# Substitutions in a minibinder against addiction module toxin RelE

The target was addiction module toxin RelE from Pseudomonadota.

Target sequence: MADSLHTVIETDIYLRSAERIMTESERMSVVDVLAADPWAGDVIPGTGGLRKVRVPLAGLGKRGGARVIACFVTERGVYLLLAYAKNDQANPTPAQAQALARLVETLF

Starting binder sequence: DNTVSLRVWDFKAGRVFDYVIPVDDEFDVDKFEPPPFLSKEHLQKIMDAMIKARKIILAAAKKKGKKSDGPFEAFDAFKEAQQ

Predicted structure:
């Protein structure tokens, strides 16, 4: 087990997108989950390791949920890249996944 | 609205680091305390890249008439701008 918790980095794009769909408590919960388990979620094919993390939203389970795109960089921590509502779009398209991967390359 | 933000949750240091600058400003890492896991060089690179990305996203949104779109449209514009 890592010493305690991994560093979590909320990027500009993530912060703006997350504020629109998640409460502060929900955003803190996402940070806590990924700090403890940076490998959470499902790998997005063709992106070099980006992951989609399912986030339950407070209130009704019927509202679907939020999704967080994240990337674990072992020497630096977990980067949160985007938040979106499942009802808006369930999965990124292959082109969108590649754009996210290229953004990550730009950030490093 | 016209700012670039980065928040780092450093649980080993027990601190949260917030970096917020206007999008039109240049980020000068020497004016900020870097998180322990990031060198000044890396923090500079990250902030420079996010400023560039934010400018591209804002320019693309302006061209589309400012109607808010799906969550990935800004990234589509970012891909197009990386010619």
């Amino acid at each position: 087990m890592a010493d305690s918790l991994h560093t979590v980095i909320e990027t500009d794009i993530y912060l703006r997108s997350a504020e629109r769909i998640m409460t502060e408590s929900e955003r803190m919960s996402v940070v806590d989950v990924l700090a403890a388990d940076p490998w959470a979620g499902d790998v997005i094919p063709g992106t070099g390791g980006l992951r989609k993390v399912r986030v339950p939203l407070a209130g009704l389970g019927k509202r679907g949920g939020a999704r967080v795109i994240a990337c674990f960089v072992t020497e630096r921590g977990v980067y949160l890249l985007l938040a979106y509502a499942k009802n808006d779009q369930a999965n990124p398209t292959p082109a969108q996944a590649q754009a996210l991967a290229r953004l990550v390359e730009t950030l490093f | 609205d016209n700012t670039v933000s980065l928040r780092v949750w450093d649980f080993k240091a027990g601190r949260v680091f917030d970096y917020v600058i206007p999008v039109d400003d240049e980020f000068d890492v020497d004016k900020f305390e870097p998180p322990p896991f990031l060198s000044k060089e890396h923090l500079q690179k990250i902030m420079d890249a996010m400023i560039k990305a934010r400018k591209i996203i804002l320019a693309a949104a302006k061209k589309k008439g400012k109607k808010s779109d799906g969550p990935f449209e800004a990234f589509d514009a970012f891909k197009e701008a990386q010619q």

All structures and binding effects described here were predicted by computation, and none was measured.

## The helical contacts

The p.Lys79Arg variant's predicted grip on the target was no tighter or looser than that of the starting binder, the initial baseline. In binder helix 2, lysine and arginine both rested against target Ala99. The substitution preserved a long, positively charged side chain and found no new partner.

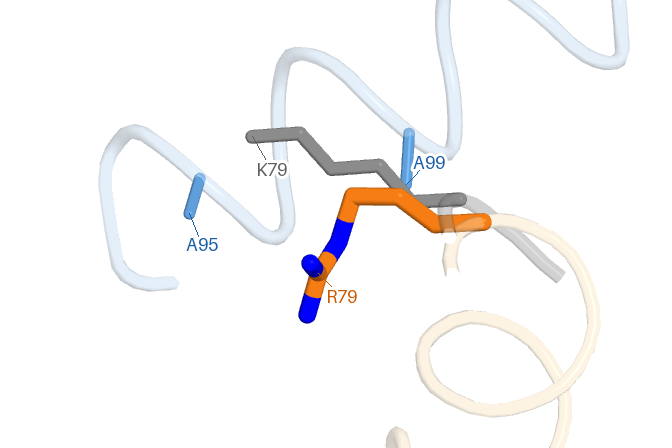
Substitution p.Lys79Arg is shown near target Ala95 and Ala99, with the old side chain gray, the new one orange and target residues blue. Throughout, dashed lines are the polar contacts of just the one model drawn; the text counts only contacts that most of the models share.

The p.Arg54Lys variant was predicted to bind on par with the baseline. Lysine retained the salt bridge from binder helix 1 to target Asp12. It no longer packed against target Arg16, although it remained near that like charge.

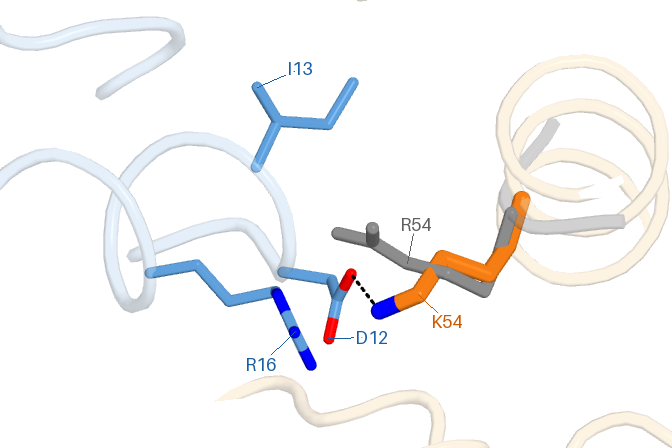
Substitution p.Arg54Lys is shown with target Asp12, Ile13 and Arg16.

Predicted affinity for p.Ala49Leu/p.Lys79Ala stayed about the same. In helix 1, the larger leucine reached target Leu103 as well as Thr106 and Leu107, while the shortened residue 79 still met target Ala99. Elsewhere, binder Phe72 lost contact with target Leu100.

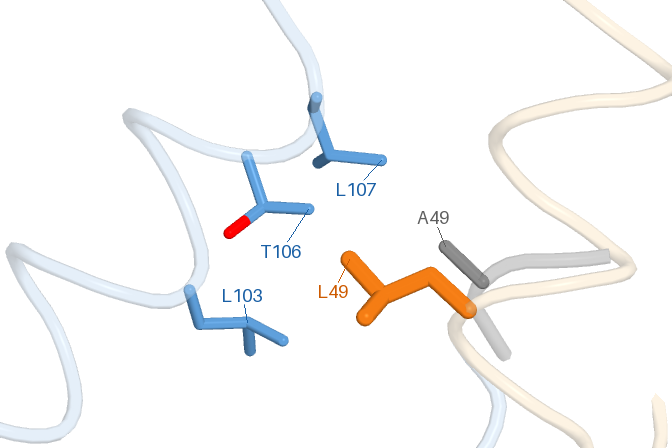
Substitution p.Ala49Leu is shown with target Leu103, Thr106 and Leu107.

## The loops and amino terminus

When p.Lys12Gln/p.Leu38Gln was introduced, modelled binding stayed put. These binder loop positions had only grazed the target, whereas the glutamines formed hydrogen bonds to target Ser4 and the backbone of target Arg76, respectively. Such bonds may add little when they replace bonds to water.

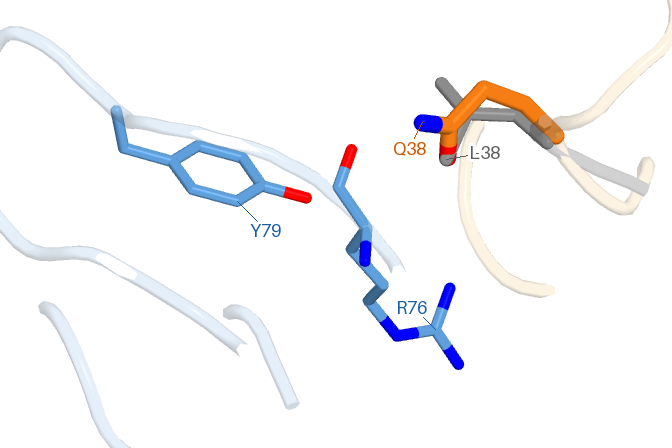
Substitution p.Leu38Gln is shown with target Arg76 and Tyr79.

The result for p.Asp1Asn was that computed binding held steady. The binder's terminal aspartate had made only marginal contact with target Arg16. Asparagine formed a hydrogen bond to it but gave up a complementary charge, possibly an even trade.

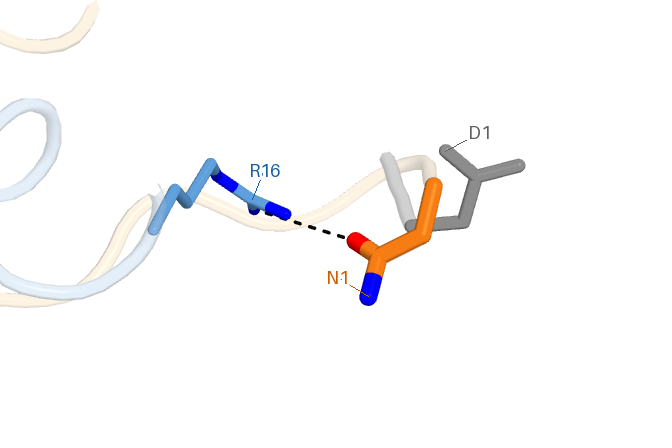
Substitution p.Asp1Asn is shown beside target Arg16.

## The helices and the paired strand

The p.Lys40Arg/p.Arg54Leu variant's predicted grip was looser than the baseline's. In binder helix 1, position 40 had no stable target contact with either side chain. Leucine at 54 still lay against target Arg16 but could not form the salt bridge to target Asp12. Since lysine had preserved both that bridge and predicted binding, its loss was the likeliest cause, although neither substitution was tested alone.

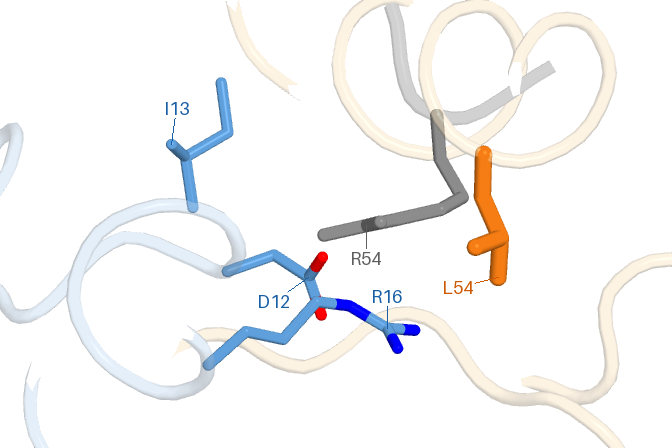
Substitution p.Arg54Leu is shown with target Asp12, Ile13 and Arg16.

The p.Phe78Trp variant was expected to bind about as well as the baseline. The larger ring in helix 2 kept its contacts with target Leu103 and Thr106 and extended to target Arg102, without evident benefit from the added reach.

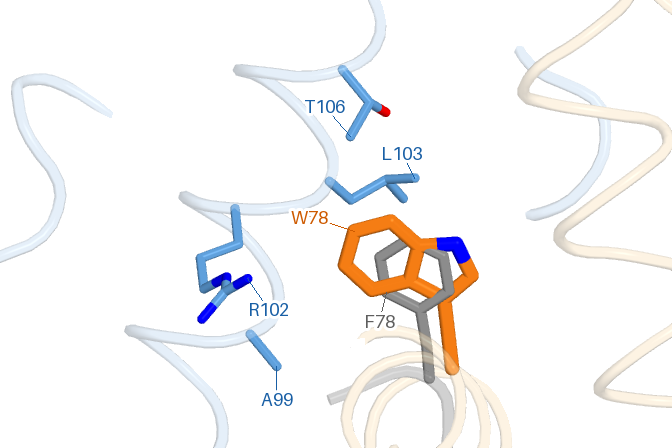
Substitution p.Phe78Trp is shown with target Ala99, Arg102, Leu103 and Thr106.

Predicted affinity for p.Trp9Asn was essentially unchanged. In binder strand 1, asparagine preserved the backbone pairing with target Val8, the hydrogen bond to target Glu10 and the packing against target Val8 and Val31. It stopped packing against Glu10 but added a hydrogen bond to the target Val8 backbone. The retained interactions may explain why the large ring was dispensable.

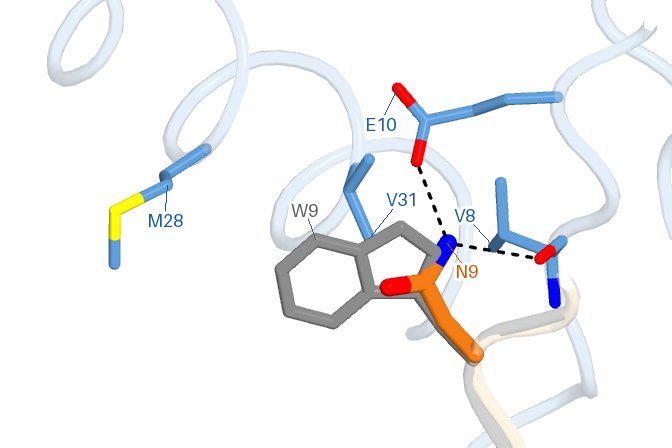
Substitution p.Trp9Asn is shown with target Val8, Glu10, Met28 and Val31.

With p.Phe78Val/p.Gln82Asn in helix 2, modelled binding remained level. Valine lost the phenylalanine's contacts with target Leu103 and Thr106, and asparagine lost the glutamine's faint contact with target Arg102 and Thr106. The ring at 78 therefore appeared to contribute little overall. The starting binder remained the baseline.

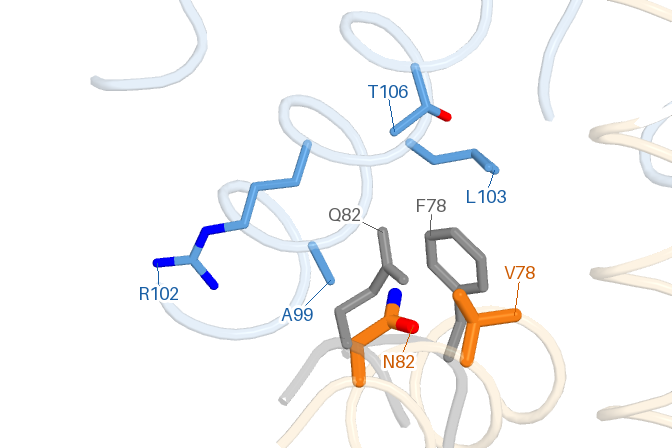
Substitutions p.Phe78Val/p.Gln82Asn are shown with target Ala99, Arg102, Leu103 and Thr106.

The result for p.Phe75Leu was that predicted binding improved. Phenylalanine in helix 2 had touched target Ile13, Leu82, Leu100 and Leu103; leucine kept Leu82 and Leu100 and added target Gln96. Binder Asp69 also gained a salt bridge to target Arg20, and binder Gln82 met target Arg102. The smaller, branched side chain may have let the helix settle better on this largely hydrophobic surface. This variant became the baseline.

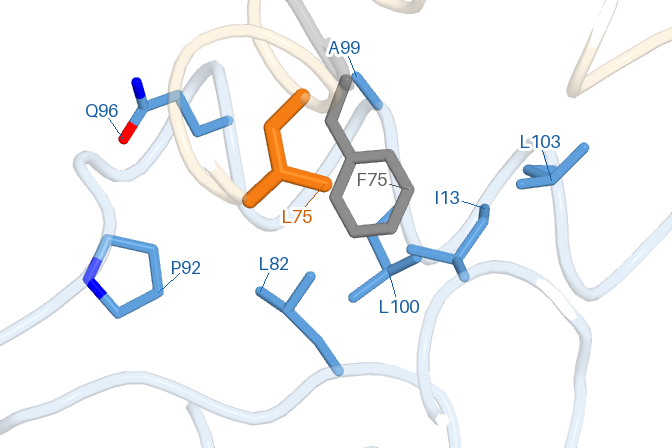
Substitution p.Phe75Leu is shown with target residues including Ile13, Leu82, Gln96, Leu100 and Leu103.

The p.Leu6Lys/p.Gly70Phe variant's predicted grip was far looser than the baseline's. Binder Leu6 in strand 1 had rested on target Ile9, and binder Gly70 in a loop had brushed target Arg20. The variant could not be placed reliably on the target, so its contacts were unknown. A charge at a hydrophobic contact, a bulky ring replacing a flexible glycine, or both could have been responsible.

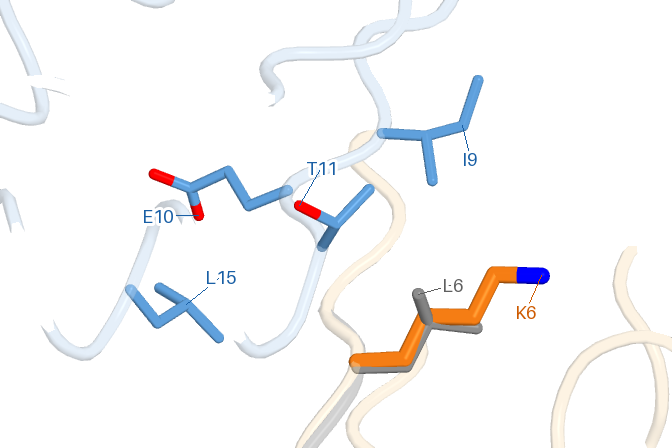
Substitution p.Leu6Lys is shown with target Ile9, Glu10, Thr11 and Leu15.

The p.Val8Trp/p.Phe72His variant was predicted to bind more loosely than the baseline. Tryptophan in strand 1 kept the contact with target Ile9 and added target Thr7, while histidine in helix 2 lost the packing against target Tyr84, Gln89 and Pro92. The binder shifted, and its Asp69 lost the bridge to target Arg20. Either crowding at the strand or the more polar ring at 72 might have caused the decline.

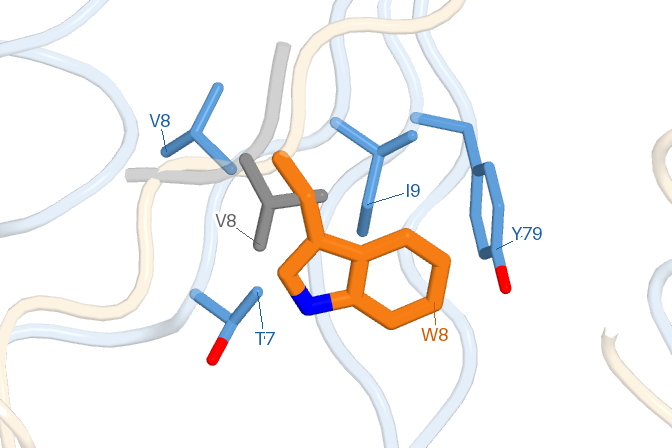
Substitution p.Val8Trp is shown with target Thr7, Val8, Ile9 and Tyr79.

## The target-facing sides of the helices

Predicted affinity for p.Met50Tyr stayed about the same. Methionine in helix 1 had contacted target Thr11, Asp12 and Leu107, of which tyrosine kept only Asp12. Among other changes, binder Arg7 gained a salt bridge to target Glu10 and binder His42 lost its hydrogen bond to target Arg76, so gains and losses may have cancelled.

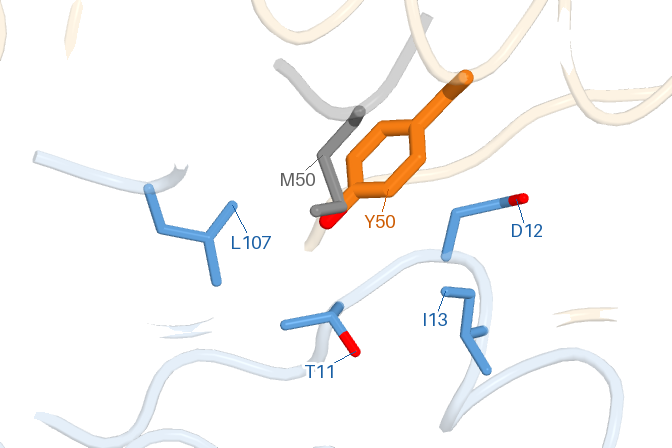
Substitution p.Met50Tyr is shown with target Thr11, Asp12, Ile13 and Leu107.

When p.Ala74Val/p.Phe78Leu was introduced, modelled binding went up. In helix 2, valine lightly touched target Ile13, whereas alanine had made no stable contact. Phenylalanine had packed against target Ile13 and Leu103, but leucine only skimmed these and target Ala99. New packing appeared elsewhere, with binder Phe37, His42 and Met50 meeting target Arg76, Phe108 and Leu103, respectively. The pair may have improved the binder's overall seating, though their separate roles were unresolved. Both joined p.Phe75Leu in the baseline.

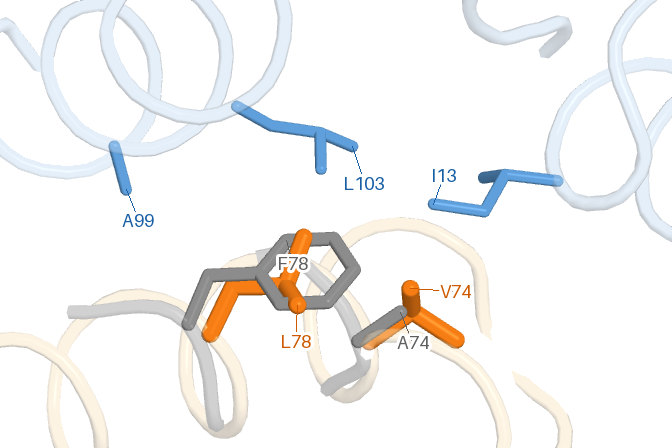
Substitutions p.Ala74Val/p.Phe78Leu are shown with target Ile13, Ala99 and Leu103.

For p.His42Asp, the finding was that computed binding held steady. Histidine in helix 1 had formed hydrogen bonds to target Arg76 and the target Leu107 backbone, and lay against Arg76 and target Phe108. Aspartate engaged only Arg76, through packing and a salt bridge that plausibly offset the lost contacts.

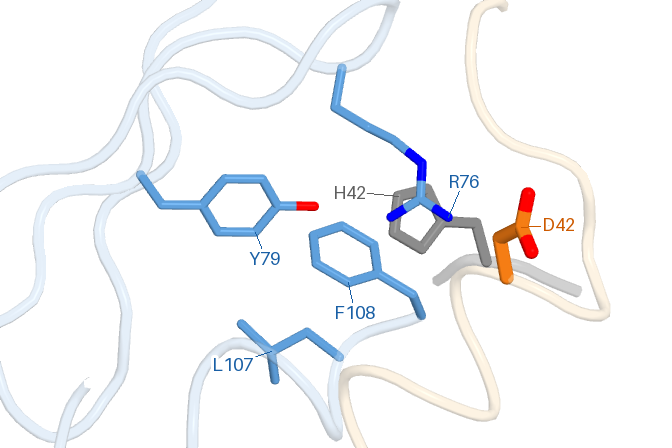
Substitution p.His42Asp is shown with target Arg76, Tyr79, Leu107 and Phe108.

## The beginnings of strand 1 and helix 2

The p.Thr3Ser/p.Ser5Asn variant's predicted grip was neither tighter nor looser than the baseline's. Binder positions 3 and 5 kept their hydrogen bonds to target Arg16 and Asp12, respectively. These bonds used the binder's backbone, which probably explained the tolerance for different side chains.

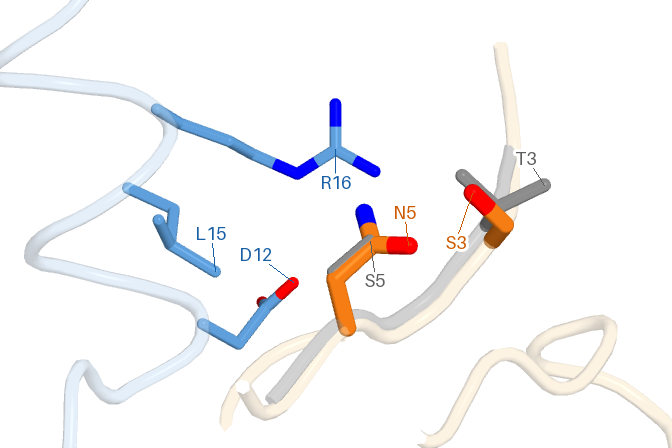
Substitutions p.Thr3Ser/p.Ser5Asn are shown with target Asp12, Leu15 and Arg16.

The p.Ser5Thr/p.Pro71Ala variant was expected to bind on par with the baseline. Threonine preserved the strand's backbone bonds to target Asp12 and, with its extra methyl group, reached target Leu15. Alanine in helix 2 sat against target Leu82 and Tyr84 as proline had, while binder Phe72 lost contact with target Gln96. Neither substitution was carried forward.

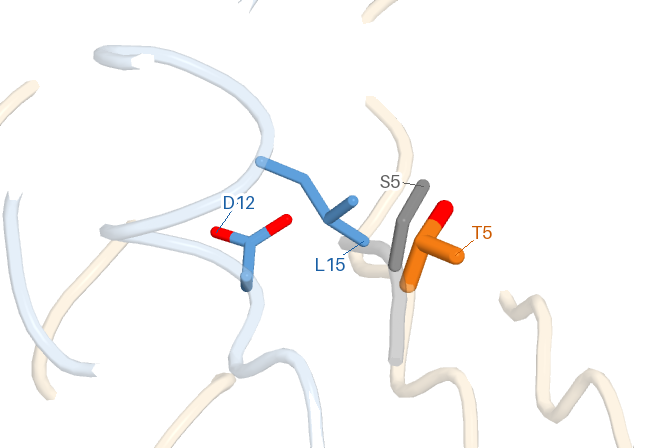
Substitution p.Ser5Thr is shown with target Asp12 and Leu15.

## The interface as a whole

The best design overall carried p.Ala74Val/p.Phe75Leu/p.Phe78Leu. It was predicted to bind far better than the starting binder, and its interface was modelled with confidence.

Final binder sequence: DNTVSLRVWDFKAGRVFDYVIPVDDEFDVDKFEPPPFLSKEHLQKIMDAMIKARKIILAAAKKKGKKSDGPFEVLDALKEAQQ

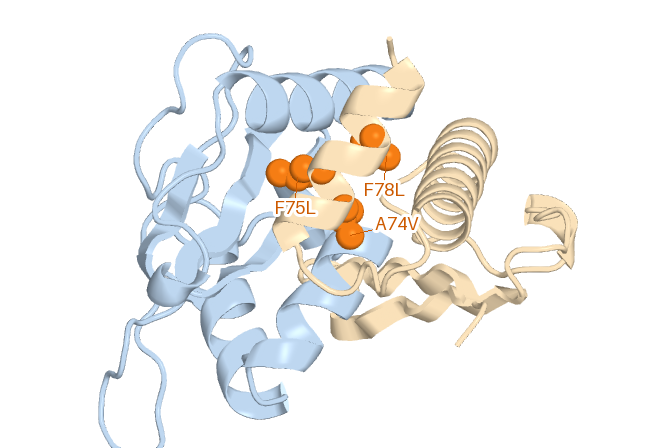
The final complex is shown with the target pale blue, the binder pale orange and the side chains that differ from the start as orange spheres.

The predictions favored a binder strand paired by its backbone with target Val8, Glu10 and Asp12, with moderately sized hydrophobic residues at binder positions 6 and 8 against target Ile9. In helix 1, they favored arginine or lysine at 54 opposite target Asp12, and accepted histidine or aspartate at 42 as a polar partner for target Arg76. In helix 2, they favored phenylalanine at 72 against target Tyr84 and Pro92, leucine at 75 against target Leu82 and Leu100, and valine at 74 together with leucine at 78. Fit appeared to matter more than bulk, and extra hydrogen bonds from the loops brought no predicted gain.

The predictions argued against removing the positive charge at binder position 54, combining a charge at 6 with bulk at 70, and combining a large ring at 8 with a more polar one at 72. Each of these cautions came from a variant with paired substitutions, so none could be assigned firmly to a single position.